The target is ACP phosphodiesterase from Bacteroidota, an enzyme that removes the phosphopantetheine group from acyl carrier protein; the sequence below may be one domain of it.

Target sequence: MNFLAHIYLSGSNDDIKIGNFIGDGVKGNSYQKFETDIQIGILMHRDIDYFTDNHIICTESKKRIHDIYGKHSGVAVDIFYDHFLAKYWNDFSKESLRSFVYHFYFLALINYSILPLRLKRAFPFMVLNNWFRMYSRVEGIENVLVRMSKFTSLPENTENAINNFKTYYSDYENEFRLFFKEIQGFITEKYKIEF

The site lies mainly on two helical stretches. One runs from Leu97 to Ser113 and offers Arg98, Tyr102, Tyr105, Phe106, Leu109 and Tyr112. The other, from Lys120 to Arg133, offers Pro124, Phe125, Val127 and Leu128, with Asn130 in a loop. The surface is therefore largely greasy and aromatic, with two positive charges, Arg98 and Arg133, toward one side.

The binder is an 80-residue minibinder.

Starting design: MFDFFDDDDPINILIFLIRKAMRTLKKKVSRSKGGDKAKKMKKLSKAMKLFDDVVDNEGDTSPEEVYEKLLEIIEILAGV

Folding the sequences together gives this model.
């Protein structure tokens, strides 16, 4: 799953949110230099990625887009799942998506000094483009995929990816809802976070 | 991008967030007892002066130049 789901699954603790946000950029035991709750967020990021990568439901979603993205299909599925989280946000939170996202932008800003270099460079553009709210619309997902194909190893195949996403929209949505219930249960049991 | 959301201007969002961040950091530094307090207050004062200048001149400044100045302010705040 991508940034929105990681931050949501962190619960109400702001330092856990920051730890989850930076987690991909913190390797090995280097997490130990951070504040306690930031450490928890980094380790939770790894647990979420491991749970997602090995889940049979997520594998079904990846198989569906494999002809378009190959080994990068996990990246696309992560973005697709964040779309459904953003679109159906009121099913998952009493806080508005706008309030949640702007609070997180604030947290990232006051913790800017600890962001990995890639996130420091990306963060102002995320705010200006309102990237996390953009997930709620298919046109926003299209823009995310276009940007990623220009700045990462993601293949330039966005038109086919969006056609696939629209064609199998109900299948992706059902897979997201089943998967997200399971990962929320996992996080609640392991980290004692209530959703 | 702006076409997806009509409720907020992105430059004004960034200005709002920076203002909130500066108030929060000012309280944090004022309450600190570390030897870096004076150095952090100096950096914070520099950021606040640049911020006031950006806001006061926004109408006469290109959006691109406003954005670059806001990024400069963020980098100063990172040292606080």
């Amino acid at each position: 799953m991508n940034f929105l789901a990681h931050i949501y699954l962190s619960g109400s603790n702001d330092d856990i949110k920051i730890g989850n946000f930076i987690g991909d950029g913190v390797k090995g035991n280097s997490y130990q230099k951070f504040e306690t709750d930031i450490q928890i967020g980094i380790l939770m990021h790894r647990d979420i990625d491991y749970f997602t990568d090995n889940h049979i439901i997520c594998t079904e979603s990846k198989k569906r887009i494999h002809d378009i993205y190959g080994k990068h299909s996990g990246v696309a599925v992560d973005i697709f799942y964040d779309h459904f989280l953003a679109k159906y946000w009121n099913d998952f939170s009493k806080e508005s998506l706008r309030s949640f996202v702007y609070h997180f932008y604030f947290l990232a800003l006051i913790n800017y000094s600890i962001l990995p270099l890639r996130l420091k460079r990306a963060f102002p553009f995320m705010v200006l483009n309102n990237w996390f709210r953009m997930y709620s619309r298919v046109e926003g997902i299209e823009n995310v995929l276009v940007r990623m194909s220009k700045f990462t190893s993601l293949p330039e195949n966005t038109e086919n990816a969006i056609n696939n996403f629209k064609t199998y929209y109900s299948d992706y949505e059902n897979e997201f809802r089943l998967f997200f219930k399971e990962i929320q249960g996992f996080i609640t049991e392991k980290y004692k976070i209530e959703f | 991008m702006f076409d997806f959301f009509d409720d907020d201007d992105p430059i004004n969002i960034l200005i709002f967030l920076i203002r909130k961040a500066m108030r929060t950091l000012k309280k944090k530094v004022s309450r600190s007892k570390g030897g870096d307090k004076a150095k952090k207050m100096k950096k914070l004062s520099k950021a606040m002066k640049l911020f006031d200048d950006v806001v006061d001149n926004e109408g006469d400044t290109s959006p691109e130049e406003v954005y670059e100045k806001l990024l400069e302010i963020i980098e100063i705040l990172a040292g606080v």

No laboratory test stands behind what follows: the structures are computed, and so is every effect on binding. In the starting model, the binder's acidic N-terminal loop meets the target's arginines through Asp7 and Asp8. Its first helix lays Pro10, Ile13, Leu14, Leu17 and Ala21 along the greasy surface, and its third helix adds Tyr67, Leu71, Ile74 and Ala78. This design is the first incumbent. Each variant is compared with the incumbent of the moment and replaces it only if predicted to bind better.

Leu17 to Met, with Ile74 to Thr

Both substitutions fall on helices that face the target. In the incumbent, the binder's Leu17 lies against the target's Tyr105 and Phe106, and its Ile74 against Leu109 and Tyr112. Variant against incumbent, in predicted binding: advantage to the incumbent, which stays. The model settles on no reliable placement for either new side chain. Thr74 is smaller and more polar than Ile, which probably suits a greasy patch less well, but the two changes cannot be separated.

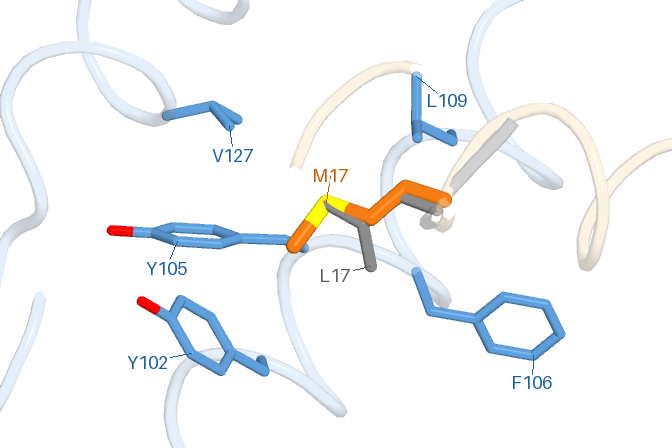
Leu17 to Met in close-up, with the old side chain gray, the new one orange, and target residues including Tyr105 and Phe106 blue. Only one of the repeated predictions is pictured each time, with dashes for its possible hydrogen bonds; a bond that most other predictions lack is treated as absent in the text.

Phe5 to Tyr, with Asp7 to Gly

Both positions are in the binder's N-terminal loop. Phe5 rests on the target's Arg133, while Asp7 forms salt bridges with Arg98 and Arg133. What this pair produces, where the target is concerned, is weaker predicted binding, and the incumbent is kept. Neither new residue has a dependable modelled position. Gly7 has no side chain and so cannot offer the arginines a negative charge, a plausible part of the loss; the share due to Tyr5 is unknown.

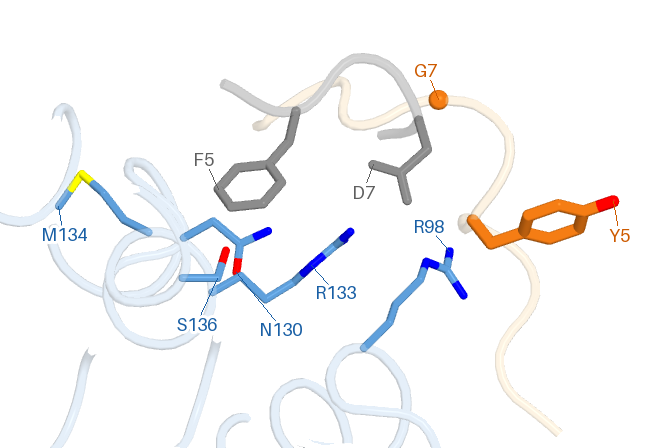
Phe5 to Tyr and Asp7 to Gly, the variant laid onto the earlier design's pose, near target residues Arg98 and Arg133.

Leu77 to Tyr

Leu77 sits near the end of the binder's third helix and has no steady contact with the target. Given this single substitution, the model would expect binding that is greatly improved. The variant becomes the incumbent, and Tyr77 is carried forward. The new side chain lies against the target's Leu109 and hydrogen-bonds to that residue's backbone. Elsewhere, the binder's Phe5 gains Arg98 and its Ile18 gains Leu109, while Asp8 loses its salt bridge with Arg133 and Ala78 its contact with Tyr112. The likely reason is that a large aromatic ring with a polar hydroxyl makes use of a spot that Leu leaves empty.

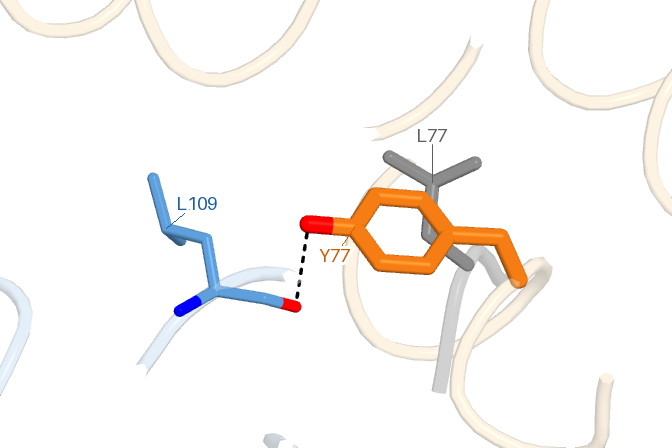
Leu77 to Tyr beside the target's Leu109.

Leu14 to Arg, with Tyr67 to Asn

Leu14, on the first helix, covers the target's Val127; Tyr67, on the third, covers Pro124 and Leu128. This pair is expected to weaken the complex with the target severely, so the incumbent stays. Yet Arg14 makes many contacts: it reaches Tyr102, Val127, Leu128 and Asn130, with hydrogen bonds to Tyr102 and to the backbone of Val127 and Leu128. Asn67 now meets Phe125 instead. The whole pose shifts: the binder's Asp9 gains polar contacts with Arg98, Tyr102 and Asn130, while Phe5 loses Arg98 and Tyr102, and Pro10 loses Leu128. A longer contact list is evidently no guarantee of a better prediction; placing a charge on a greasy surface may cost more than the new bonds return.

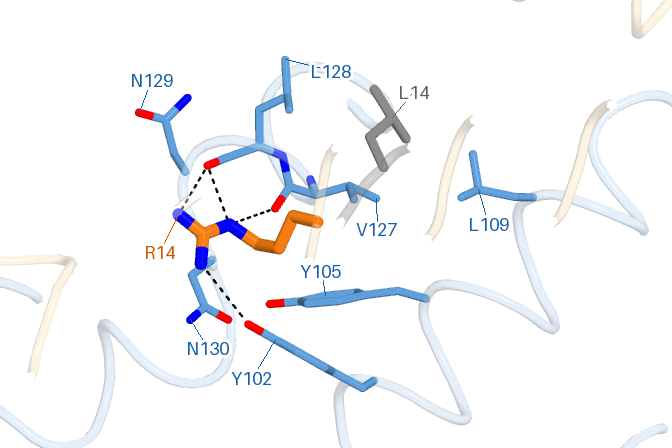
Leu14 to Arg, with target residues Tyr102, Val127, Leu128 and Asn130.

Phe5 to His, with Thr24 to Ser

In the incumbent, the loop residue Phe5 touches the target's Arg98, Tyr102, Asn130 and Arg133, and Thr24 on the first helix touches Phe106. Variant against incumbent, in predicted binding: a large advantage to the incumbent, which is retained. His5 keeps only a marginal contact with Arg98. Ser24 still meets Phe106, and the binder's Ala78 regains Tyr112. The smaller, more polar His probably covers the surface less well than Phe, though the effect of Ser24 is not isolated.

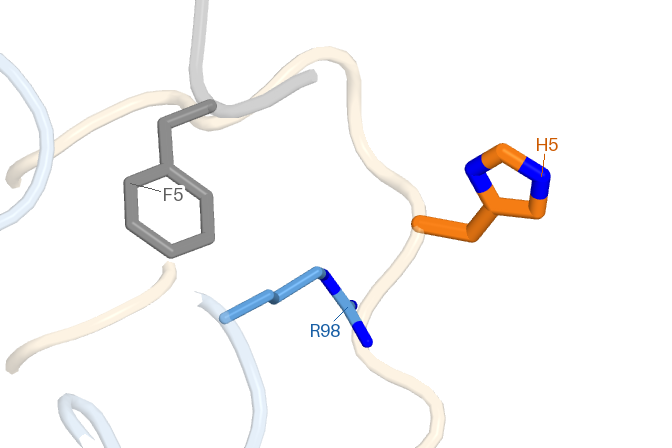
Phe5 to His near the target's Arg98, the old binder laid onto the new pose.

Phe2 to Val, with Pro10 to Ala and Ile13 to Gly

Phe2, in the loop, has no steady target contact. Pro10 and Ile13, both on the first helix, lie against the target's Leu128 and Tyr102 respectively. What the three substitutions produce, where the target is concerned, is weaker predicted binding, and the incumbent stands. Val2 still finds no partner and Ala10 keeps Leu128, but Gly13 loses Tyr102. The binder's Phe5 also loses Arg98, while Ala78 gains Tyr112. The missing side chain at position 13 is a reasonable suspect, since Gly has nothing to set against the ring, but three changes came together.

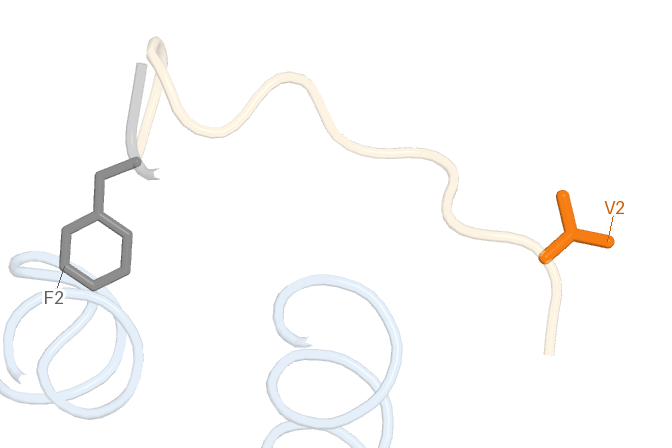
Phe2 to Val, the old binder laid onto the new pose, with no target residue close enough to be drawn.

Ile74 to Leu, with Val80 to Leu

Ile74 faces the target's Leu109 and Tyr112 from the third helix; Val80, at the binder's C-terminus, has no steady contact. Given this pair, the model would expect binding that is improved. The variant is the new incumbent, so Leu74 and Leu80 join Tyr77. Leu74 now meets Tyr112 and Pro124, and Leu80 just grazes Ser113. The binder's Leu14 gains Leu128, Thr24 gains Ile110 and Tyr77 gains Tyr112, although Tyr77 loses its hydrogen bond to Leu109 and Ala78 loses Ser113. Leu has a different shape from Ile at the same size, which may let position 74 reach Pro124; the credit remains shared.

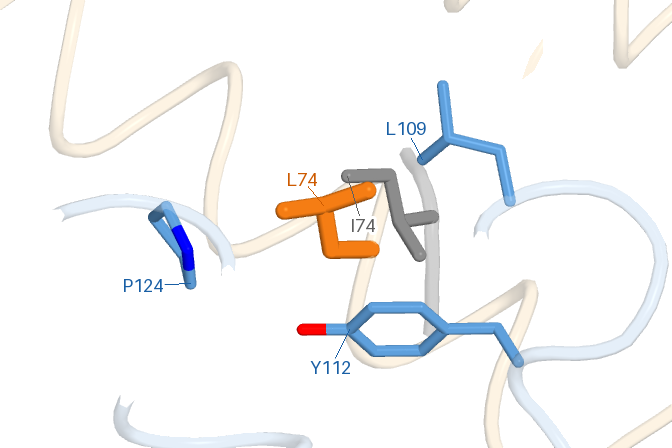
Ile74 to Leu, with target residues Leu109, Tyr112 and Pro124.

Tyr77 to Arg

Tyr77, carried forward from the earlier variant, now lies against the target's Leu109 and Tyr112. Replacing it with Arg is expected to weaken the complex with the target severely, and the incumbent keeps Tyr77. The model gives Arg77 no trustworthy placement. As this is the only change, the loss belongs to it: a flexible, charged side chain is probably a poor substitute for an aromatic ring beside Leu109 and Tyr112.

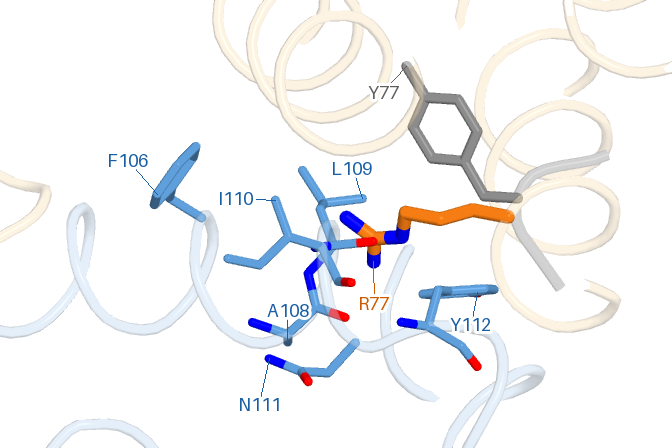
Tyr77 to Arg, the variant laid onto the earlier design's pose, near target residues Leu109 and Tyr112.

Leu17 to Ser, with Leu74 to Phe

Leu17 rests on the target's Tyr105, and Leu74 on Tyr112 and Pro124. Variant against incumbent, in predicted binding: a large advantage to the incumbent, which is unchanged. Neither new residue is placed with confidence. Ser17 is small and polar where Leu offered greasy bulk, and Phe74 is larger than Leu; either could disturb the fit, and the pair does not show which does.

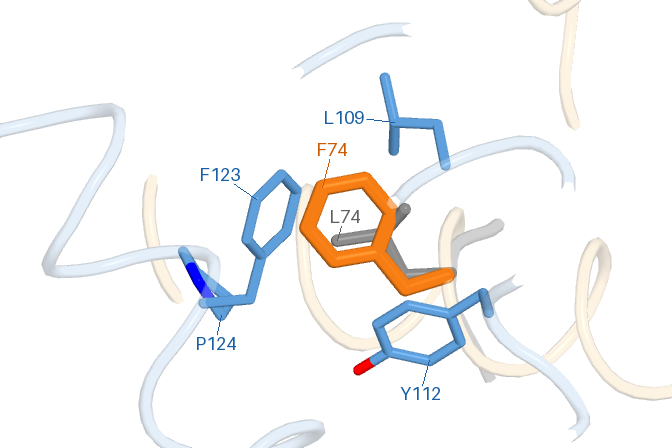
Leu74 to Phe, with target residues Tyr112, Phe123 and Pro124.

Phe4 to Met, with Leu17 to Ile

Phe4, in the loop, makes only slight contact with the target's Arg98, while Leu17 again covers Tyr105. What the pair produces, where the target is concerned, is much weaker predicted binding, so both original residues stay. No reliable position emerges for Met4 or Ile17. Ile is as greasy as Leu, so any fault at position 17 would more likely lie in shape than in polarity, but Met4 may contribute.

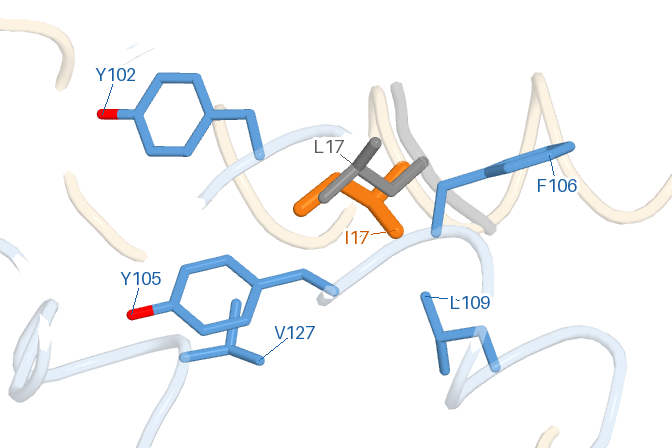
Leu17 to Ile, with target residues including Tyr105 and Phe106.

Phe5 to Pro, with Asp8 to Leu and Ile11 to Leu

Phe5 touches the target's Leu97, Arg98 and Tyr102. Asp8 forms a salt bridge with Arg98 and both hydrogen-bonds to and lies against Tyr102. Ile11, on the first helix, meets Leu128. Given these three substitutions, the model would expect binding that is essentially unaltered, and the incumbent is kept. Pro5 hydrogen-bonds to Arg98 through its own backbone, Leu8 has no steady partner, and Leu11 keeps Leu128. The binder's Phe2 picks up Tyr102, His103 and Phe106. This new greasy contact may offset the lost salt bridge.

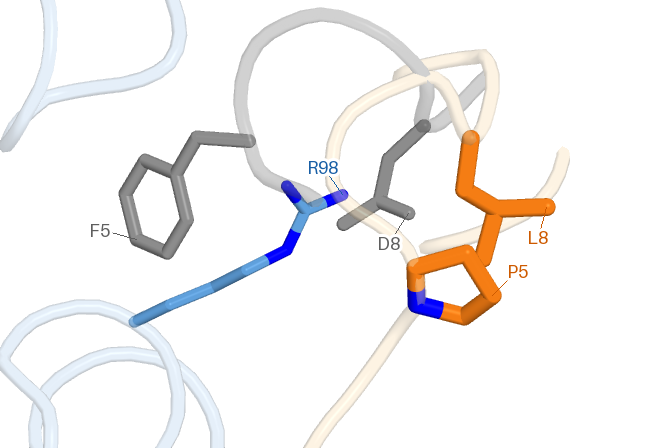
Phe5 to Pro and Asp8 to Leu near the target's Arg98, the old binder laid onto the new pose.

Leu71 to Ile

Leu71, on the third helix, lies against the target's Pro124. This lone substitution is expected to weaken the complex with the target severely, and Leu71 remains in the incumbent. Ile71 still meets Pro124, so the listed contacts do not explain the size of the loss. Leu and Ile are equally greasy but branch differently, and a subtle misfit is possible.

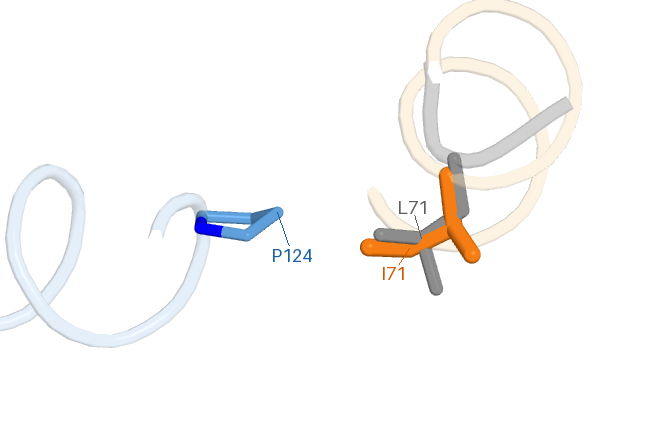
Leu71 to Ile beside the target's Pro124.

Leu25 to Glu, with Tyr67 to Trp

Leu25, on the first helix, covers the target's Ile110, and Tyr67 covers Pro124 and Leu128. Variant against incumbent, in predicted binding: a large advantage to the incumbent, which stays. Neither replacement has a dependable placement. Glu25 sets a negative charge against a greasy residue, a likely penalty; Trp67 stays aromatic but is bulkier, and its share cannot be told.

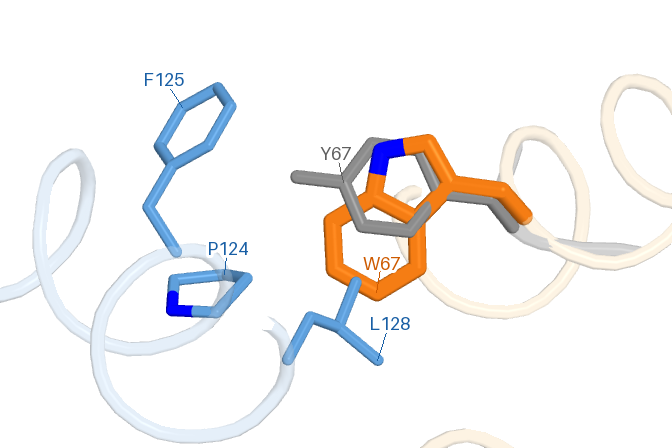
Tyr67 to Trp, the variant laid onto the earlier design's pose, near target residues Pro124, Phe125 and Leu128.

Ile11 to Leu, with Gly34 to Asp and Phe51 to His

Ile11 meets the target's Leu128. Gly34, in a loop, and Phe51, on the second helix, have no steady target contact. What the three produce, where the target is concerned, is tighter predicted binding. The variant becomes the incumbent, carrying Leu11, Asp34 and His51 forward. Leu11 keeps Leu128, and the other two still touch nothing on the target. The contacts do not explain the gain, nor do they show which substitution supplies it.

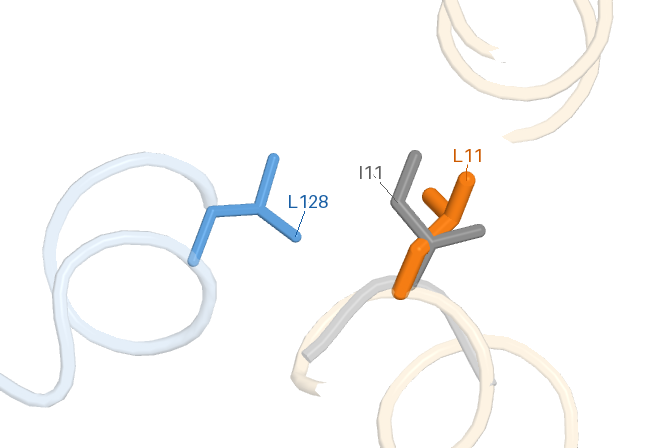
Ile11 to Leu beside the target's Leu128.

Asp3 to Glu, with Pro10 to Gln

Asp3 makes only a slight contact with the target's Arg98, and Pro10 lies against Leu128. Given this pair, the model would expect binding that is greatly diminished, and the incumbent is retained. Neither Glu3 nor Gln10 is confidently placed. Glu preserves the negative charge, whereas Gln puts a polar group where Pro met a greasy residue; that makes Gln10 the likelier culprit, but not a proven one.

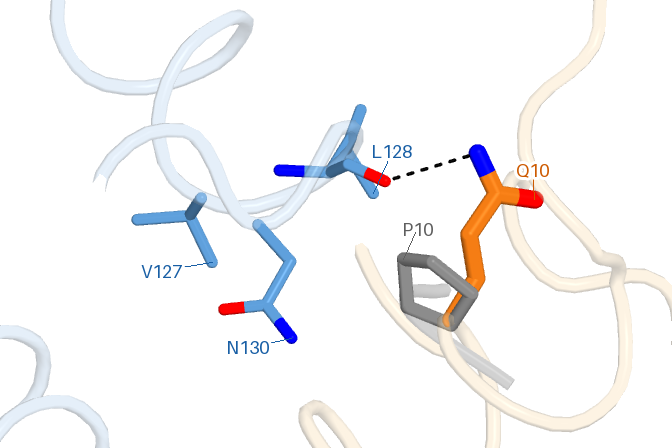
Pro10 to Gln, with target residues Val127, Leu128 and Asn130.

Phe2 to Tyr, with Leu14 to Tyr

Phe2 now lies against the target's Arg98, and Leu14 against Val127 and Leu128. The pair is expected to weaken the complex with the target, and the incumbent stays. Tyr2 loses its steady contact. Tyr14 keeps both partners and adds Pro124, while the binder's Thr24 gains Phe106. The bulkier, more polar Tyr may fit less comfortably at position 14 despite its extra contact, but Tyr2 could also matter.

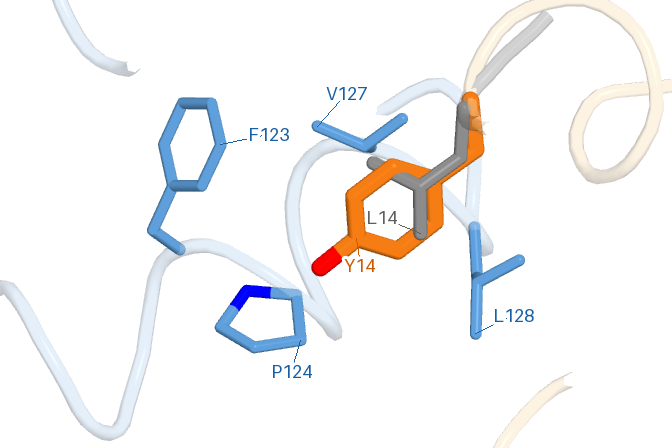
Leu14 to Tyr, with target residues Pro124, Val127 and Leu128.

Met1 to Phe, with Phe2 to Met

At the binder's N-terminus, Met1 makes a slight contact with the target's Arg98, and Phe2 a fuller one. Variant against incumbent, in predicted binding: a tie, so the incumbent is kept. Neither Phe1 nor Met2 holds a steady target contact. The contacts lost at this chain end apparently contribute little to the prediction.

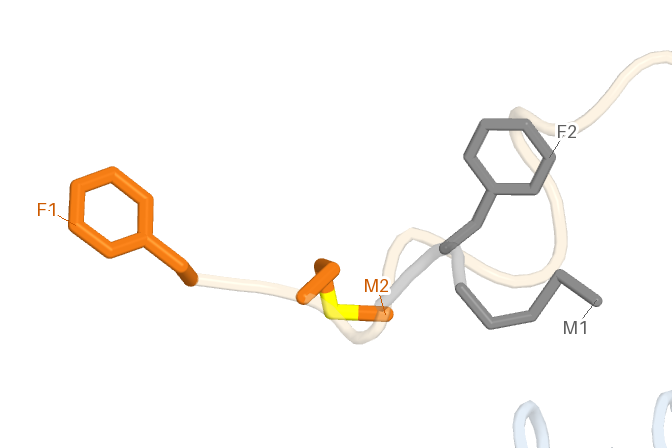
Met1 to Phe and Phe2 to Met, the old binder laid onto the new pose, with no target residue close enough to be drawn.

Phe2 to Tyr, with Leu71 to Phe

Phe2 touches the target's Arg98, and Leu71 touches Pro124. What this pair produces, where the target is concerned, is practically unaltered predicted binding, and the incumbent remains. Tyr2 has no steady partner. Phe71 keeps Pro124 and adds Phe125, while the binder's Tyr67 loses Pro124. The gain and losses may roughly cancel.

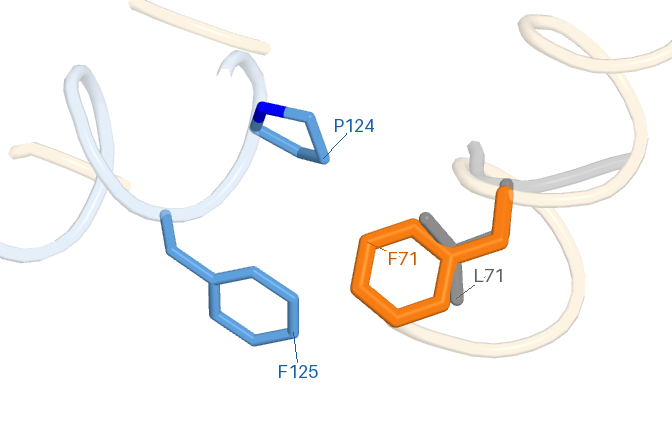
Leu71 to Phe, with target residues Pro124 and Phe125.

The overall best

The best design is the one that introduced Leu11, Asp34 and His51, on top of Tyr77, Leu74 and Leu80. It is predicted to bind far better than the starting design, and its modelled interface is confident.

Final design: MFDFFDDDDPLNILIFLIRKAMRTLKKKVSRSKDGDKAKKMKKLSKAMKLHDDVVDNEGDTSPEEVYEKLLEILEIYAGL

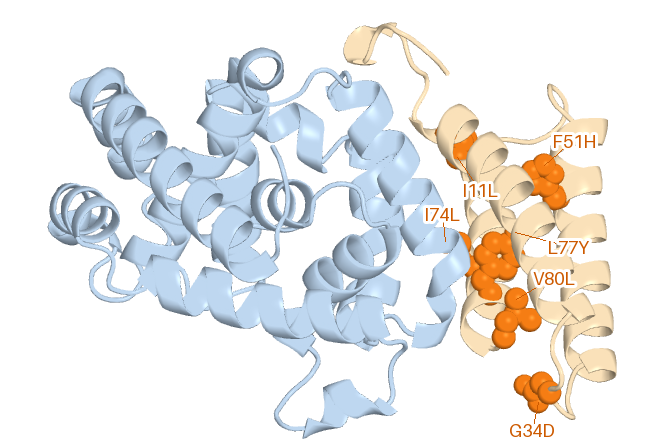
The whole final complex, target pale blue and binder pale orange, with the side chains that differ from the start as orange spheres.

What this target wants from a binder

The predictions favor a greasy, well-shaped helical face. The clearest lesson is at position 77, where single substitutions isolate the effect: Tyr, beside the target's Leu109 and Tyr112, is strongly preferred to both Leu and Arg. Position 71, against Pro124, favors Leu over Ile by a wide margin; Phe appears tolerable, though it was tried only alongside Tyr2.

Other lessons are less certain because the substitutions came together. Leu is the best choice seen at position 17, against Tyr105, where variants with Met, Ser or Ile all fare worse. Leu also looks suitable at position 74, near Tyr112 and Pro124, and at position 14, near Val127 and Leu128. Tyr67, Pro10, Ile13 and Leu25 are best left alone on present evidence.

In the N-terminal loop, acidic residues suit Arg98 and Arg133, but no single contact is shown to be essential: losing Asp8's salt bridge coincides with a tie when Pro5 and Leu11 are also present. Position 2 appears forgiving, as variants with Met or Tyr there can match the incumbent.

What the predictions advise against is placing charged or small polar side chains on the greasy helical surface, and judging a substitution by its number of contacts alone.